Nanobody design against a Clostridium DUF1540 protein

The target is a DUF1540 domain-containing protein from Clostridium, and the sequence used may be a single domain of it. The site is made mostly of loops, with short helical pieces and a little strand. It joins two separate stretches of the chain, is rich in serine and threonine, and carries several acidic side chains. The binder was a 122-residue nanobody. All structures and binding outcomes here are computational predictions, with no assay behind them.

Target sequence: MVLLQCSVHNCIHNNSNYCNLNQITIGGSNTYQPDGTNCENFINKSSALTNSISINTPYSNVNCKAEQCIYNKKLKCTANSIDISGYTSSTSEETLCATFQYNPN

Starting nanobody sequence: QVQLAESGGGLVQAGGSLRLSCAASGRTSSIYYMGWFRQAPGKERDFVAGIKLGIGSTYYADSVKGRFTITRDNYKNTLYLQMDSLKPEDTAVYYCKGIRILGSATDVEAVWGQGTLVTVSS

Predicted starting complex, target first:
């Protein structure tokens, strides 16, 4: 479980800078920088048909396709906490994992 | 600061083509995403096409796949949208959007251009 903070306030899953999803996937195969990553679960509030209110925890399971990140082990994030950025994003590709760090090994 | 300026809009007959340009100026090296959005009268601004600048991946709305092509020229800091096989329903104001990192990847900002009108007549 990863402490997940998310500044993408126009995502339907965002609740007070946390994510209502128990599991997310970070995209960004073949990236060497944070800006090549994205949250694949982003849904713009303006395109959603319903709002949902879920029981929150600040922790989520984080799958990650960004294999070049130092925290990625077998497509899972092992960081203690991550930050997702992309305030005013209209699409998933506008978001990013700001915690990404390139692993040169 | 980043400024975006669209050009290339105009009147074209259905089946025709246009190429839109979006010139970026200022601190353009901080931009990691650029895209095109459009707004028809009485409708919300909809996604058209986008590109992640670092990895070069391109993305298209279903309604434009196979007809529109997004490209960029890094030396000129210019984003292009080639629009082929235009339809009357493509009539809209087209906006360029950029998203940039402000010092840290935890702090990002969206920038919009002023828009360019495309009118497709039947």
């Amino acid at each position: 479980m990863v402490l997940l903070q998310c500044s993408v306030h126009n995502c339907i899953h965002n609740n007070s800078n946390y994510c209502n999803l128990n599991q997310i996937t970070i995209g960004g195969s073949n990236t060497y920088q944070p800006d090549g990553t994205n949250c694949e679960n982003f849904i713009n509030k303006s395109s959603a048909l319903t709002n949902s209110i879920s029981i929150n925890t600040p922790y989520s399971n984080v799958n990650c396709k960004a294999e070049q990140c130092i925290y990625n082990k077998k497509l899972k994030c092992t960081a203690n906490s991550i930050d997702i950025s992309g305030y005013t994003s209209s699409t998933s590709e506008e978001t990013l994992c700001a915690t990404f760090q390139y692993n040169p090994n | 600061q980043v400024q975006l300026a669209e050009s290339g809009g105009g009147l074209v007959q259905a089946g025709g083509s246009l190429r839109l340009s979006c010139a970026a100026s200022g601190r353009t090296s901080s931009i990691y995403y650029m895209g095109w959005f459009r707004q028809a009268p009485g409708k919300e601004r909809d996604f058209v096409a986008g590109i992640k600048l670092g990895i070069g991946s391109t993305y298209y709305a279903d309604s434009v796949k196979g007809r529109f092509t997004i490209t960029r020229d890094n030396y000129k800091n210019t984003l292009y949208l080639q629009m082929d096989s235009l339809k009357p329903e493509d009539t809209a104001v087209y906006y360029c959007k950029g998203i940039r990192i402000l010092g840290s990847a935890t702090d990002v900002e969206a920038v919009w251009g002023q828009g360019t009108l495309v009118t497709v007549s039947s």

Numbering runs sequentially along each chain and follows no antibody scheme. Target residues are labelled as such, and all others belong to the nanobody.

In the starting model, Tyr32 and Tyr33 of CDR1 lay against target Glu93, Glu94, Asp35 and Leu96. Lys52 of CDR2 hydrogen bonded to the backbone of both target stretches. CDR3 extended from a salt bridge between Lys97 and target Glu94 to contacts with target Ser85, Gly86 and Ala98, while framework Phe37 and Phe47 met target Ser90 and Thr91. Each candidate carried two swaps and was compared with the best design so far, initially this one.

Candidate 1 changed Tyr32 to Leu in CDR1 and Ala110 to Tyr in CDR3, and was predicted to be strongly deleterious. No reliable complex emerged. Tyr32 had rested against target Asp35 and Leu96 and hydrogen bonded to the target Glu94 backbone, a bond that a leucine side chain cannot make. Ala110 had only grazed target Thr88, so a large ring may also have been hard to fit. Neither swap was kept.

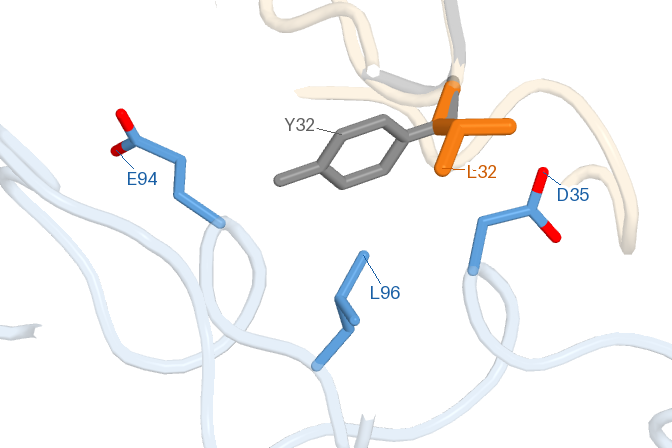
Tyr32 to Leu, overlaid on the earlier pose near target Asp35, Glu94 and Leu96, with the old side chain gray, the new one orange and target residues blue. Dashes in these pictures mark polar contacts in a single prediction; the text counts only contacts that most of the models share.

Candidate 2 changed Ala105 to Pro and Thr106 to Ser, both in CDR3, and predicted affinity rose. Pro105 retained alanine's contact with target Ala98 and its backbone hydrogen bond to target Ser85, and also reached target Pro34. Ser106 traded threonine's contact with target Ala98 for a hydrogen bond to target Asp83, and Ile101 now touched target Asp35. Proline may have stiffened the loop while serine found a polar partner, though their contributions could not be separated. Both swaps were carried forward.

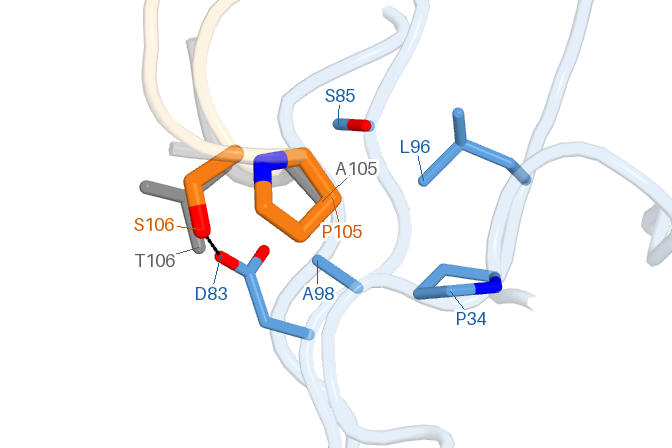
Ala105 to Pro and Thr106 to Ser, with target Pro34, Asp83, Ser85 and Ala98.

Candidate 3 changed Gly54 to Ser in CDR2 and Ala110 to His in CDR3, and was predicted to stabilize the complex. Glycine had made no consistent contact, whereas serine hydrogen bonded to target Asp35. His110 stayed against target Thr88 and added a hydrogen bond to the target Gly86 backbone. Lys52 gained contact with target Gly36, while Lys97 lost its bond to the target Thr88 backbone. The added polar groups plausibly outweighed that loss. This became the best design so far, with both swaps retained.

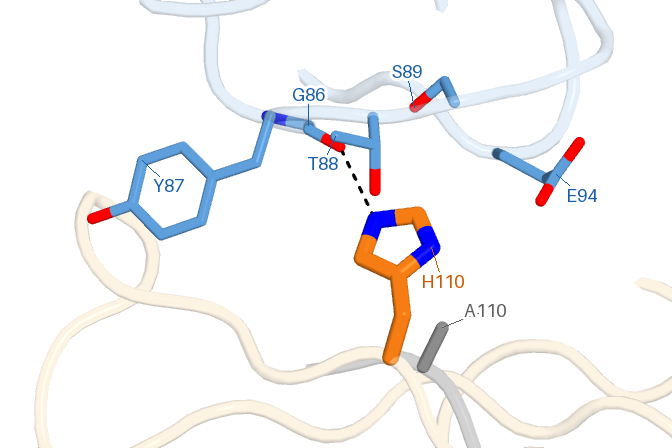
Ala110 to His beside target Gly86, Tyr87 and Thr88.

Candidate 4 returned Ser54 to Gly and changed Tyr59 to Phe, both in CDR2. It was predicted to bind much more weakly. Gly54 still hydrogen bonded to target Asp35, now through its backbone, and Phe59 touched target Glu94 as well as tyrosine's partner, target Glu93. Removing two hydroxyls beside acidic residues may have been costly, but the contacts did not explain so large a drop. Both swaps were discarded.

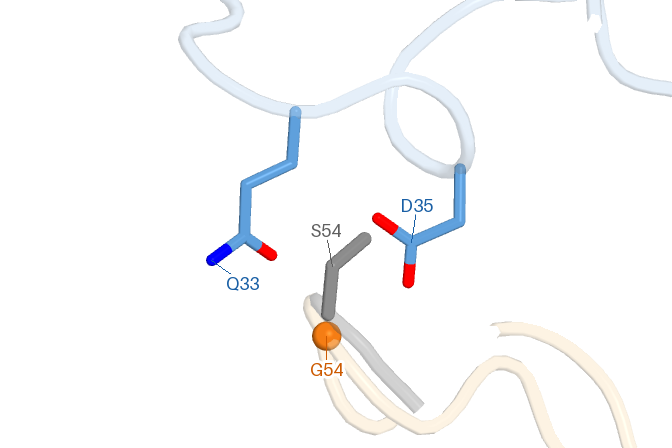
Ser54 to Gly near target Gln33 and Asp35, with the earlier binder overlaid on the new pose.

Candidate 5, with Tyr33 to Arg in CDR1 and Tyr59 to His, was predicted to impair binding severely. Both tyrosines had lain against target Glu93, and Tyr33 also against target Glu94. The variant had no trustworthy placement. Arginine might seem suited to glutamates, but its charge may have been a poor substitute for a broad, rigid ring. The tyrosines stayed.

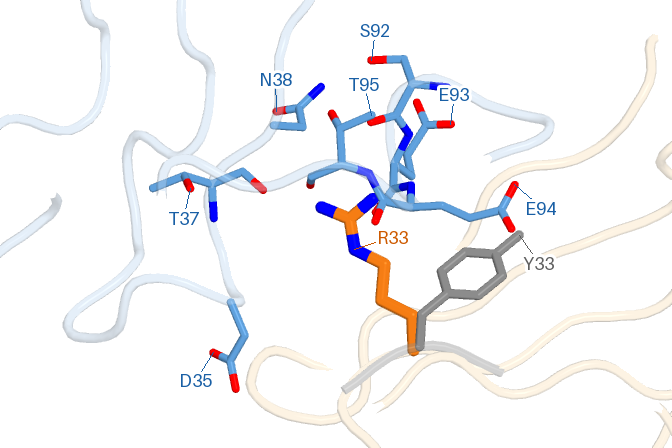
Tyr33 to Arg, overlaid on the earlier pose near target Glu93 and Glu94.

Candidate 6 changed Ile55 to Leu and Tyr59 to Ile in CDR2, and predicted affinity fell. Leu55 preserved the contact with target Thr31 and added target Gly36, while Ile59 still met target Glu93. With no partner lost, the cause was unclear, although a purely nonpolar side chain may be a poorer neighbor for glutamate than tyrosine is. The pair was dropped.

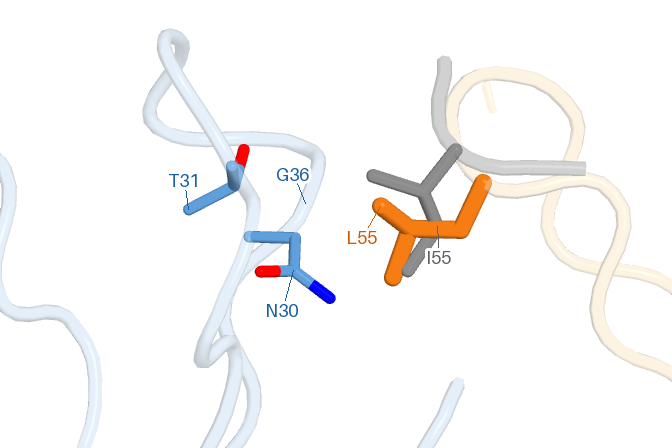
Ile55 to Leu beside target Asn30, Thr31 and Gly36.

Candidate 7 paired Tyr59 to Ile with Asp107 to Gln in CDR3, and was predicted to destabilize the complex greatly. Tyr59 had touched target Glu93 and Asp107 had hydrogen bonded to target Tyr87, but the variant could not be placed with confidence. Ile59 had allowed a defined complex in candidate 6, which cast suspicion on the longer, uncharged Gln107 or on the combination. Neither was adopted.

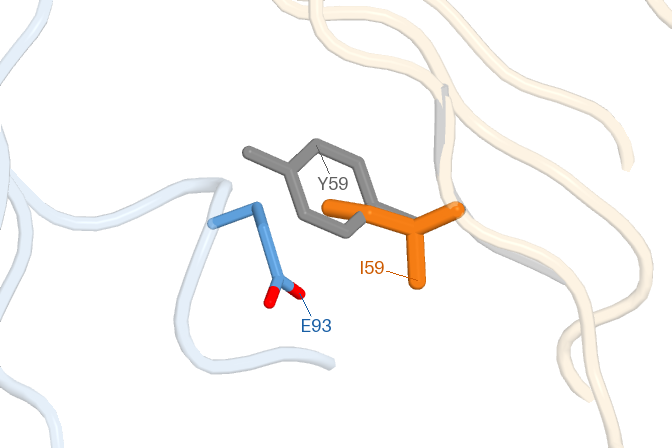
Tyr59 to Ile, overlaid on the earlier pose next to target Glu93.

Candidate 8 changed Ile99 to Trp and Pro105 to Glu in CDR3. Predicted affinity fell sharply, and the binding mode became uncertain. Ile99 had sat against target Glu94, where tryptophan may have been too bulky. Glu105 would put a flexible, charged side chain where proline had met the nonpolar target Pro34 and Ala98. The best design so far was unchanged.

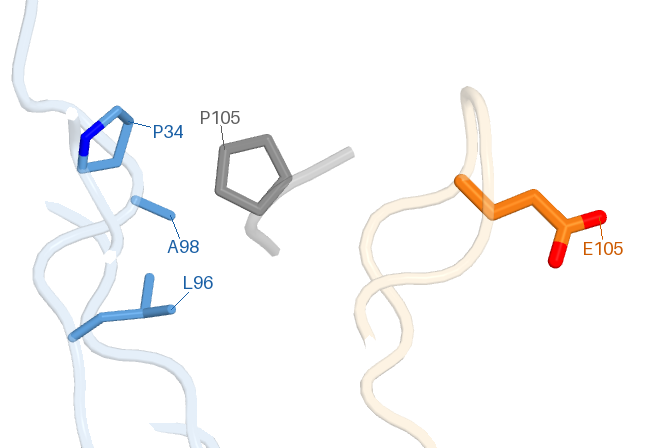
Pro105 to Glu, overlaid on the earlier pose near target Pro34, Leu96 and Ala98.

Candidate 9, carrying Tyr32 to Thr and Lys52 to Leu, was predicted to be highly deleterious and gave no dependable structure. Lys52 had hydrogen bonded to the backbone of target Asp35, Thr37, Glu93 and Thr95. A lysine amine suits a cluster of backbone carbonyls, to which a leucine side chain can donate nothing. Threonine was probably also too short to cover target Asp35 and Leu96 as Tyr32 had. Both swaps were set aside.

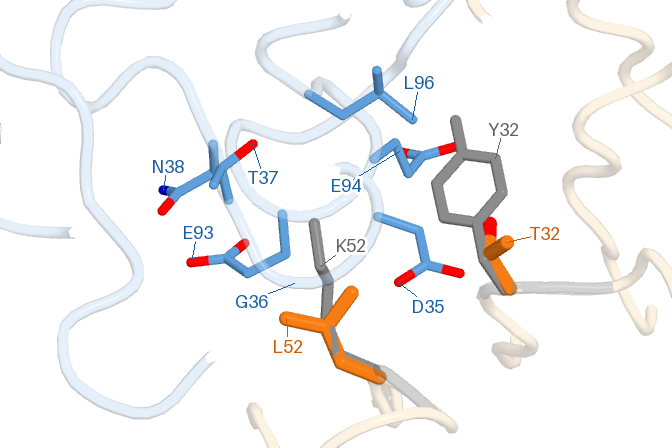
Lys52 to Leu and Tyr32 to Thr, overlaid on the earlier pose near target Asp35, Thr37, Glu93, Glu94 and Leu96.

Candidate 10 changed Asp107 to Glu and Val108 to Thr in CDR3, and was predicted to bind more weakly. Glu107 lost aspartate's hydrogen bond to target Tyr87 and found no lasting replacement. Val108 had fitted against target Gly86 and Tyr87, whereas threonine only brushed them and their neighbors. His110 also lost its bond to the target Gly86 backbone. Even these conservative swaps appeared to loosen the loop, and they were not kept.

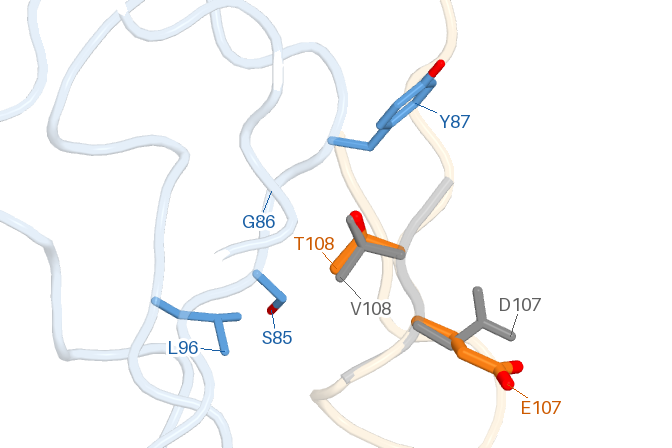
Val108 to Thr and Asp107 to Glu, with target Ser85, Gly86, Tyr87 and Leu96.

Candidate 11 combined Tyr32 to Arg with Tyr59 to Phe, and was predicted to impair binding greatly. No credible complex was obtained. Arginine could in principle pair with target Asp35, but may not have reproduced the ring's fit against target Leu96 or the bond to the target Glu94 backbone. Phe59, beside target Glu93, had also been in the much weaker prediction for candidate 4 and may have shared the blame. Neither swap was retained.

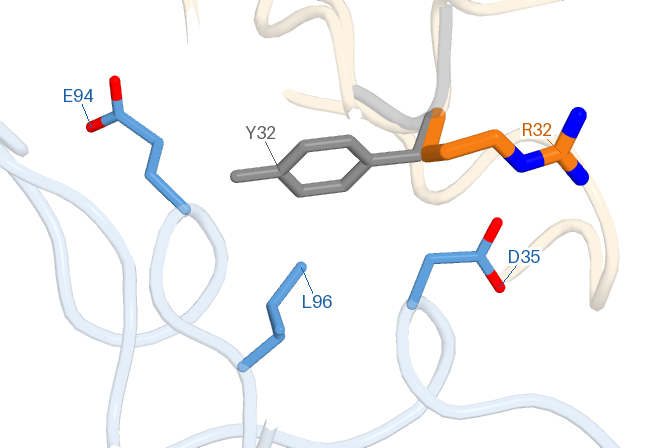
Tyr32 to Arg, overlaid on the earlier pose near target Asp35, Glu94 and Leu96.

Candidate 12 changed Tyr33 to Trp and Ser54 to Pro. It was predicted to destabilize the complex substantially, leaving its geometry in doubt. Tryptophan is aromatic but may have been too wide for tyrosine's place against target Glu93 and Glu94. Proline removed the hydroxyl that bonded to target Asp35 and could have distorted CDR2. Both were rejected.

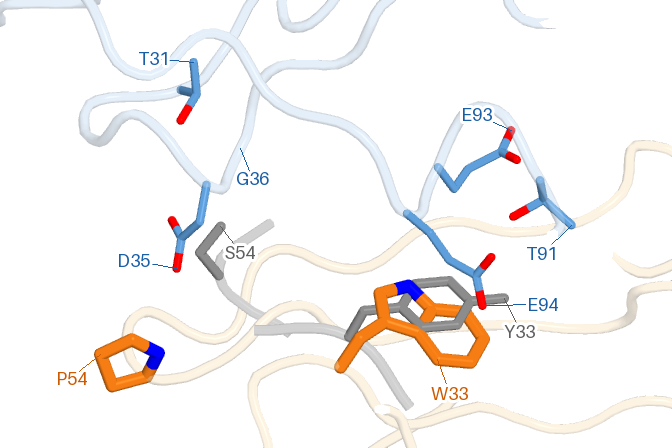
Tyr33 to Trp and Ser54 to Pro, with target Asp35, Gly36, Glu93 and Glu94.

Candidate 13 changed Tyr32 to Glu and Val108 to Asn, and predicted affinity dropped steeply. The variant found no reliable position on the target. Besides removing the ring, Glu32 would bring negative charge close to target Asp35 and Glu94. Asn108 would replace valine's nonpolar contact with target Gly86 and Tyr87 with a polar amide. Neither went forward.

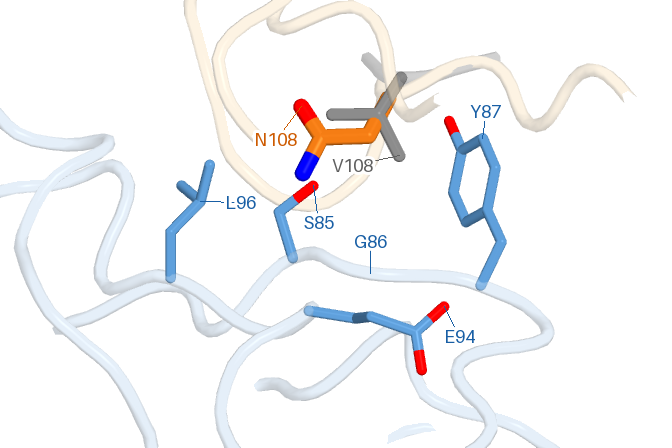
Val108 to Asn, overlaid on the earlier pose near target Ser85, Gly86 and Tyr87.

Candidate 14, with Ser54 to Thr and Tyr59 to Lys, was predicted to be roughly neutral. Thr54 kept the hydrogen bond to target Asp35, added one to that residue's backbone, and lay against it and target Gly36. Lys59 stayed beside target Glu93 and formed a salt bridge with it. Both suited their acidic neighbors, yet the added contacts brought no clear gain, perhaps because exposed polar groups interact about as well with water. Ser54 and Tyr59 remained.

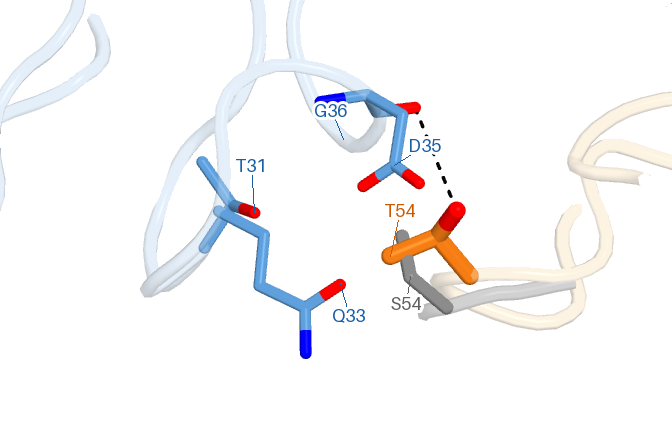
Ser54 to Thr near target Thr31, Asp35 and Gly36.

Candidate 15 changed Tyr32 to Asn and Ile55 to Thr, and was predicted to bind far more weakly, with no well-defined complex. Asparagine can hydrogen bond but probably lacked the reach and surface to span target Asp35, Glu94 and Leu96. Thr55 offered less nonpolar surface to target Thr31 than isoleucine had. The swaps were dropped.

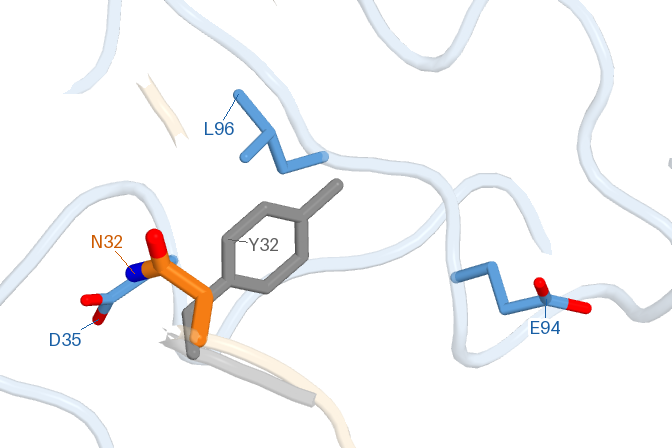
Tyr32 to Asn, overlaid on the earlier pose near target Asp35, Glu94 and Leu96.

Candidate 16 changed Lys52 to Asn and Lys97 to Arg. The pair was predicted to be strongly deleterious, and the binder's placement was unreliable. Short, neutral asparagine was unlikely to bridge the target backbone segments that Lys52 had joined. Arg97 preserved the charge used in the salt bridge with target Glu94, though its larger head may have fitted poorly. Both lysines were retained.

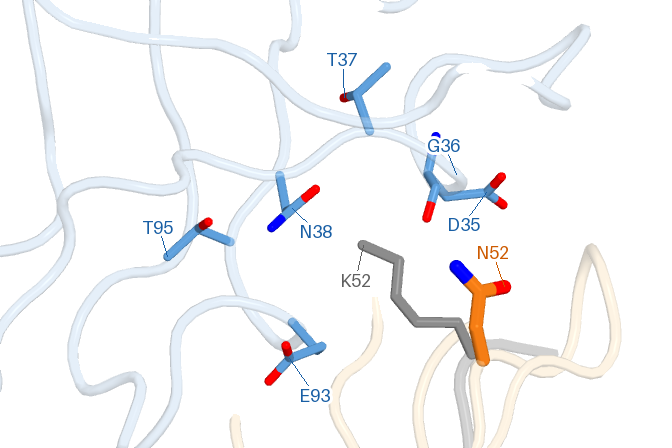
Lys52 to Asn, overlaid on the earlier pose near target Asp35, Thr37, Glu93 and Thr95.

Candidate 17 changed Ser106 to Arg and Val108 to Tyr, and was predicted to impair binding heavily. Arg106 formed a salt bridge with target Asp83 in place of serine's hydrogen bond, but lost the backbone bonds to target Ser85 and Tyr87. Tyr108 reached target Ser85 as well as valine's partners, target Gly86 and Tyr87, and bonded to the backbone of those two. His110 shifted its bond from target Gly86 to Tyr87 and left target Thr88. The larger side chains may have pushed CDR3 out of its close fit, and neither was kept.

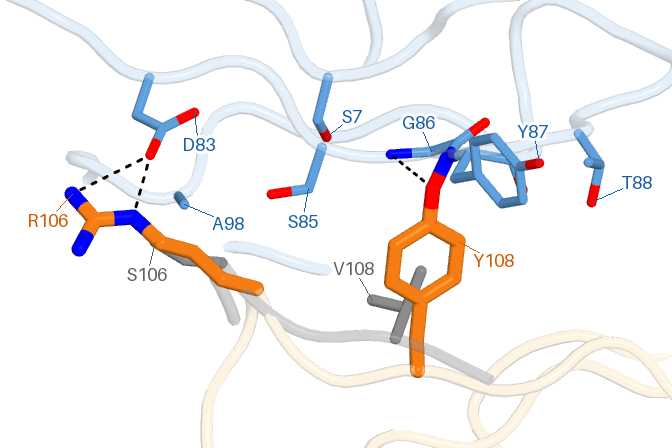
Val108 to Tyr and Ser106 to Arg, with target Asp83, Ser85, Gly86, Tyr87 and Thr88.

Candidate 18 changed Ser54 to Ala and Ser106 to Ala, and predicted affinity fell. Ala54 touched target Asp35 without hydrogen bonding to it. Ala106 kept a backbone bond to target Ser85 but lost the bonds to target Asp83 and Tyr87. Since each swap removed only a hydroxyl, at least one of those groups probably mattered. The serines stayed.

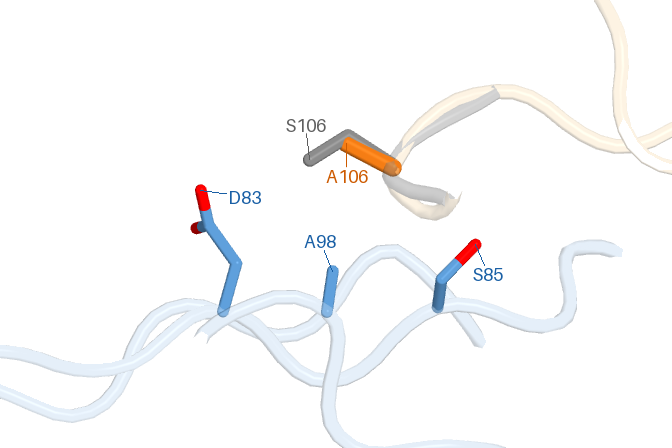
Ser106 to Ala beside target Asp83, Ser85 and Ala98.

Candidate 19 changed Lys52 to Asp and Ile101 to Tyr in CDR3, and was predicted to destabilize the complex severely. No convincing arrangement emerged. Aspartate would set a negative charge among the target backbone carbonyls that probably received the lysine's hydrogen bonds, close to target Glu93. Tyr101 would add bulk where isoleucine had met target Asp35. Both swaps were discarded.

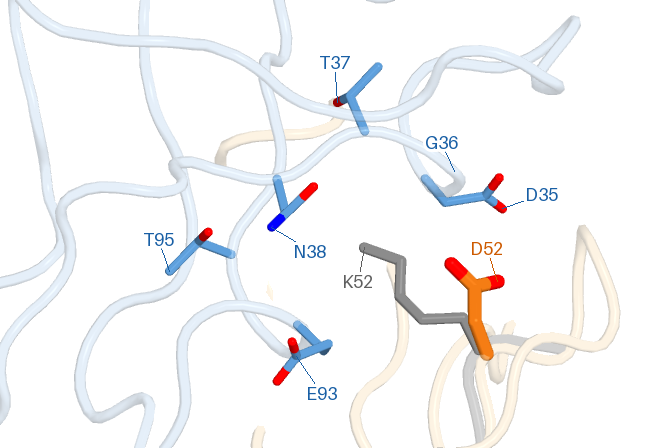
Lys52 to Asp, overlaid on the earlier pose near target Asp35, Thr37, Glu93 and Thr95.

The best design overall was candidate 3, which differed from the start by Gly54 to Ser, Ala105 to Pro, Thr106 to Ser and Ala110 to His. It was predicted to bind much more tightly than the starting nanobody, and its interface was modelled with confidence.

Final nanobody sequence: QVQLAESGGGLVQAGGSLRLSCAASGRTSSIYYMGWFRQAPGKERDFVAGIKLSIGSTYYADSVKGRFTITRDNYKNTLYLQMDSLKPEDTAVYYCKGIRILGSPSDVEHVWGQGTLVTVSS

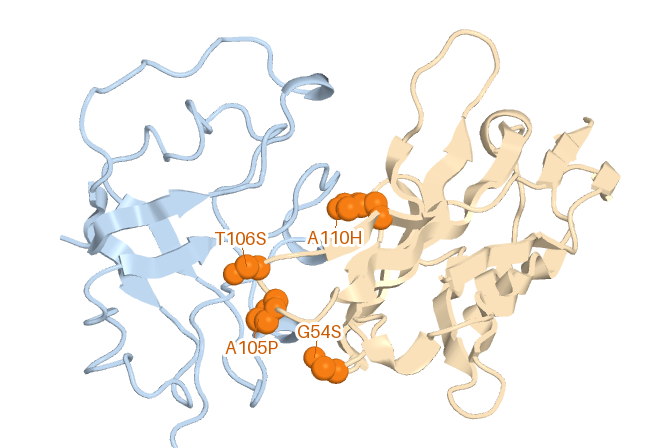
The whole final complex, with the target pale blue, the binder pale orange and side chains that differ from the start shown as orange spheres.

Because swaps came in pairs, preferences at single positions remain inferences. The predictions favored a core of Tyr32, Tyr33 and Lys52, with the rings against target Asp35, Glu93, Glu94 and Leu96 and the lysine linking the backbone of both target stretches. Every candidate that altered one of these lost its reliable binding mode. Lys97 and Ile99 supported the core at target Glu94, and framework Phe37 and Phe47 kept their contacts but were never varied.

Around the core, the predictions favored small hydroxyl side chains facing target aspartates: serine or perhaps threonine at 54, and serine at 106. Position 59 did best with tyrosine or lysine beside target Glu93. CDR3 was best served by Pro105 against target Pro34 and Ala98, with Asp107, Val108 and His110 following the target loop from Gly86 to Thr88. The predictions argued against negative charge at 32, 52 or 105, purely nonpolar residues at 59, and extra bulk at 99, 106 or 108. A new salt bridge alone was no guarantee of higher predicted affinity, and close fit with well-placed hydrogen bonds appeared to matter more.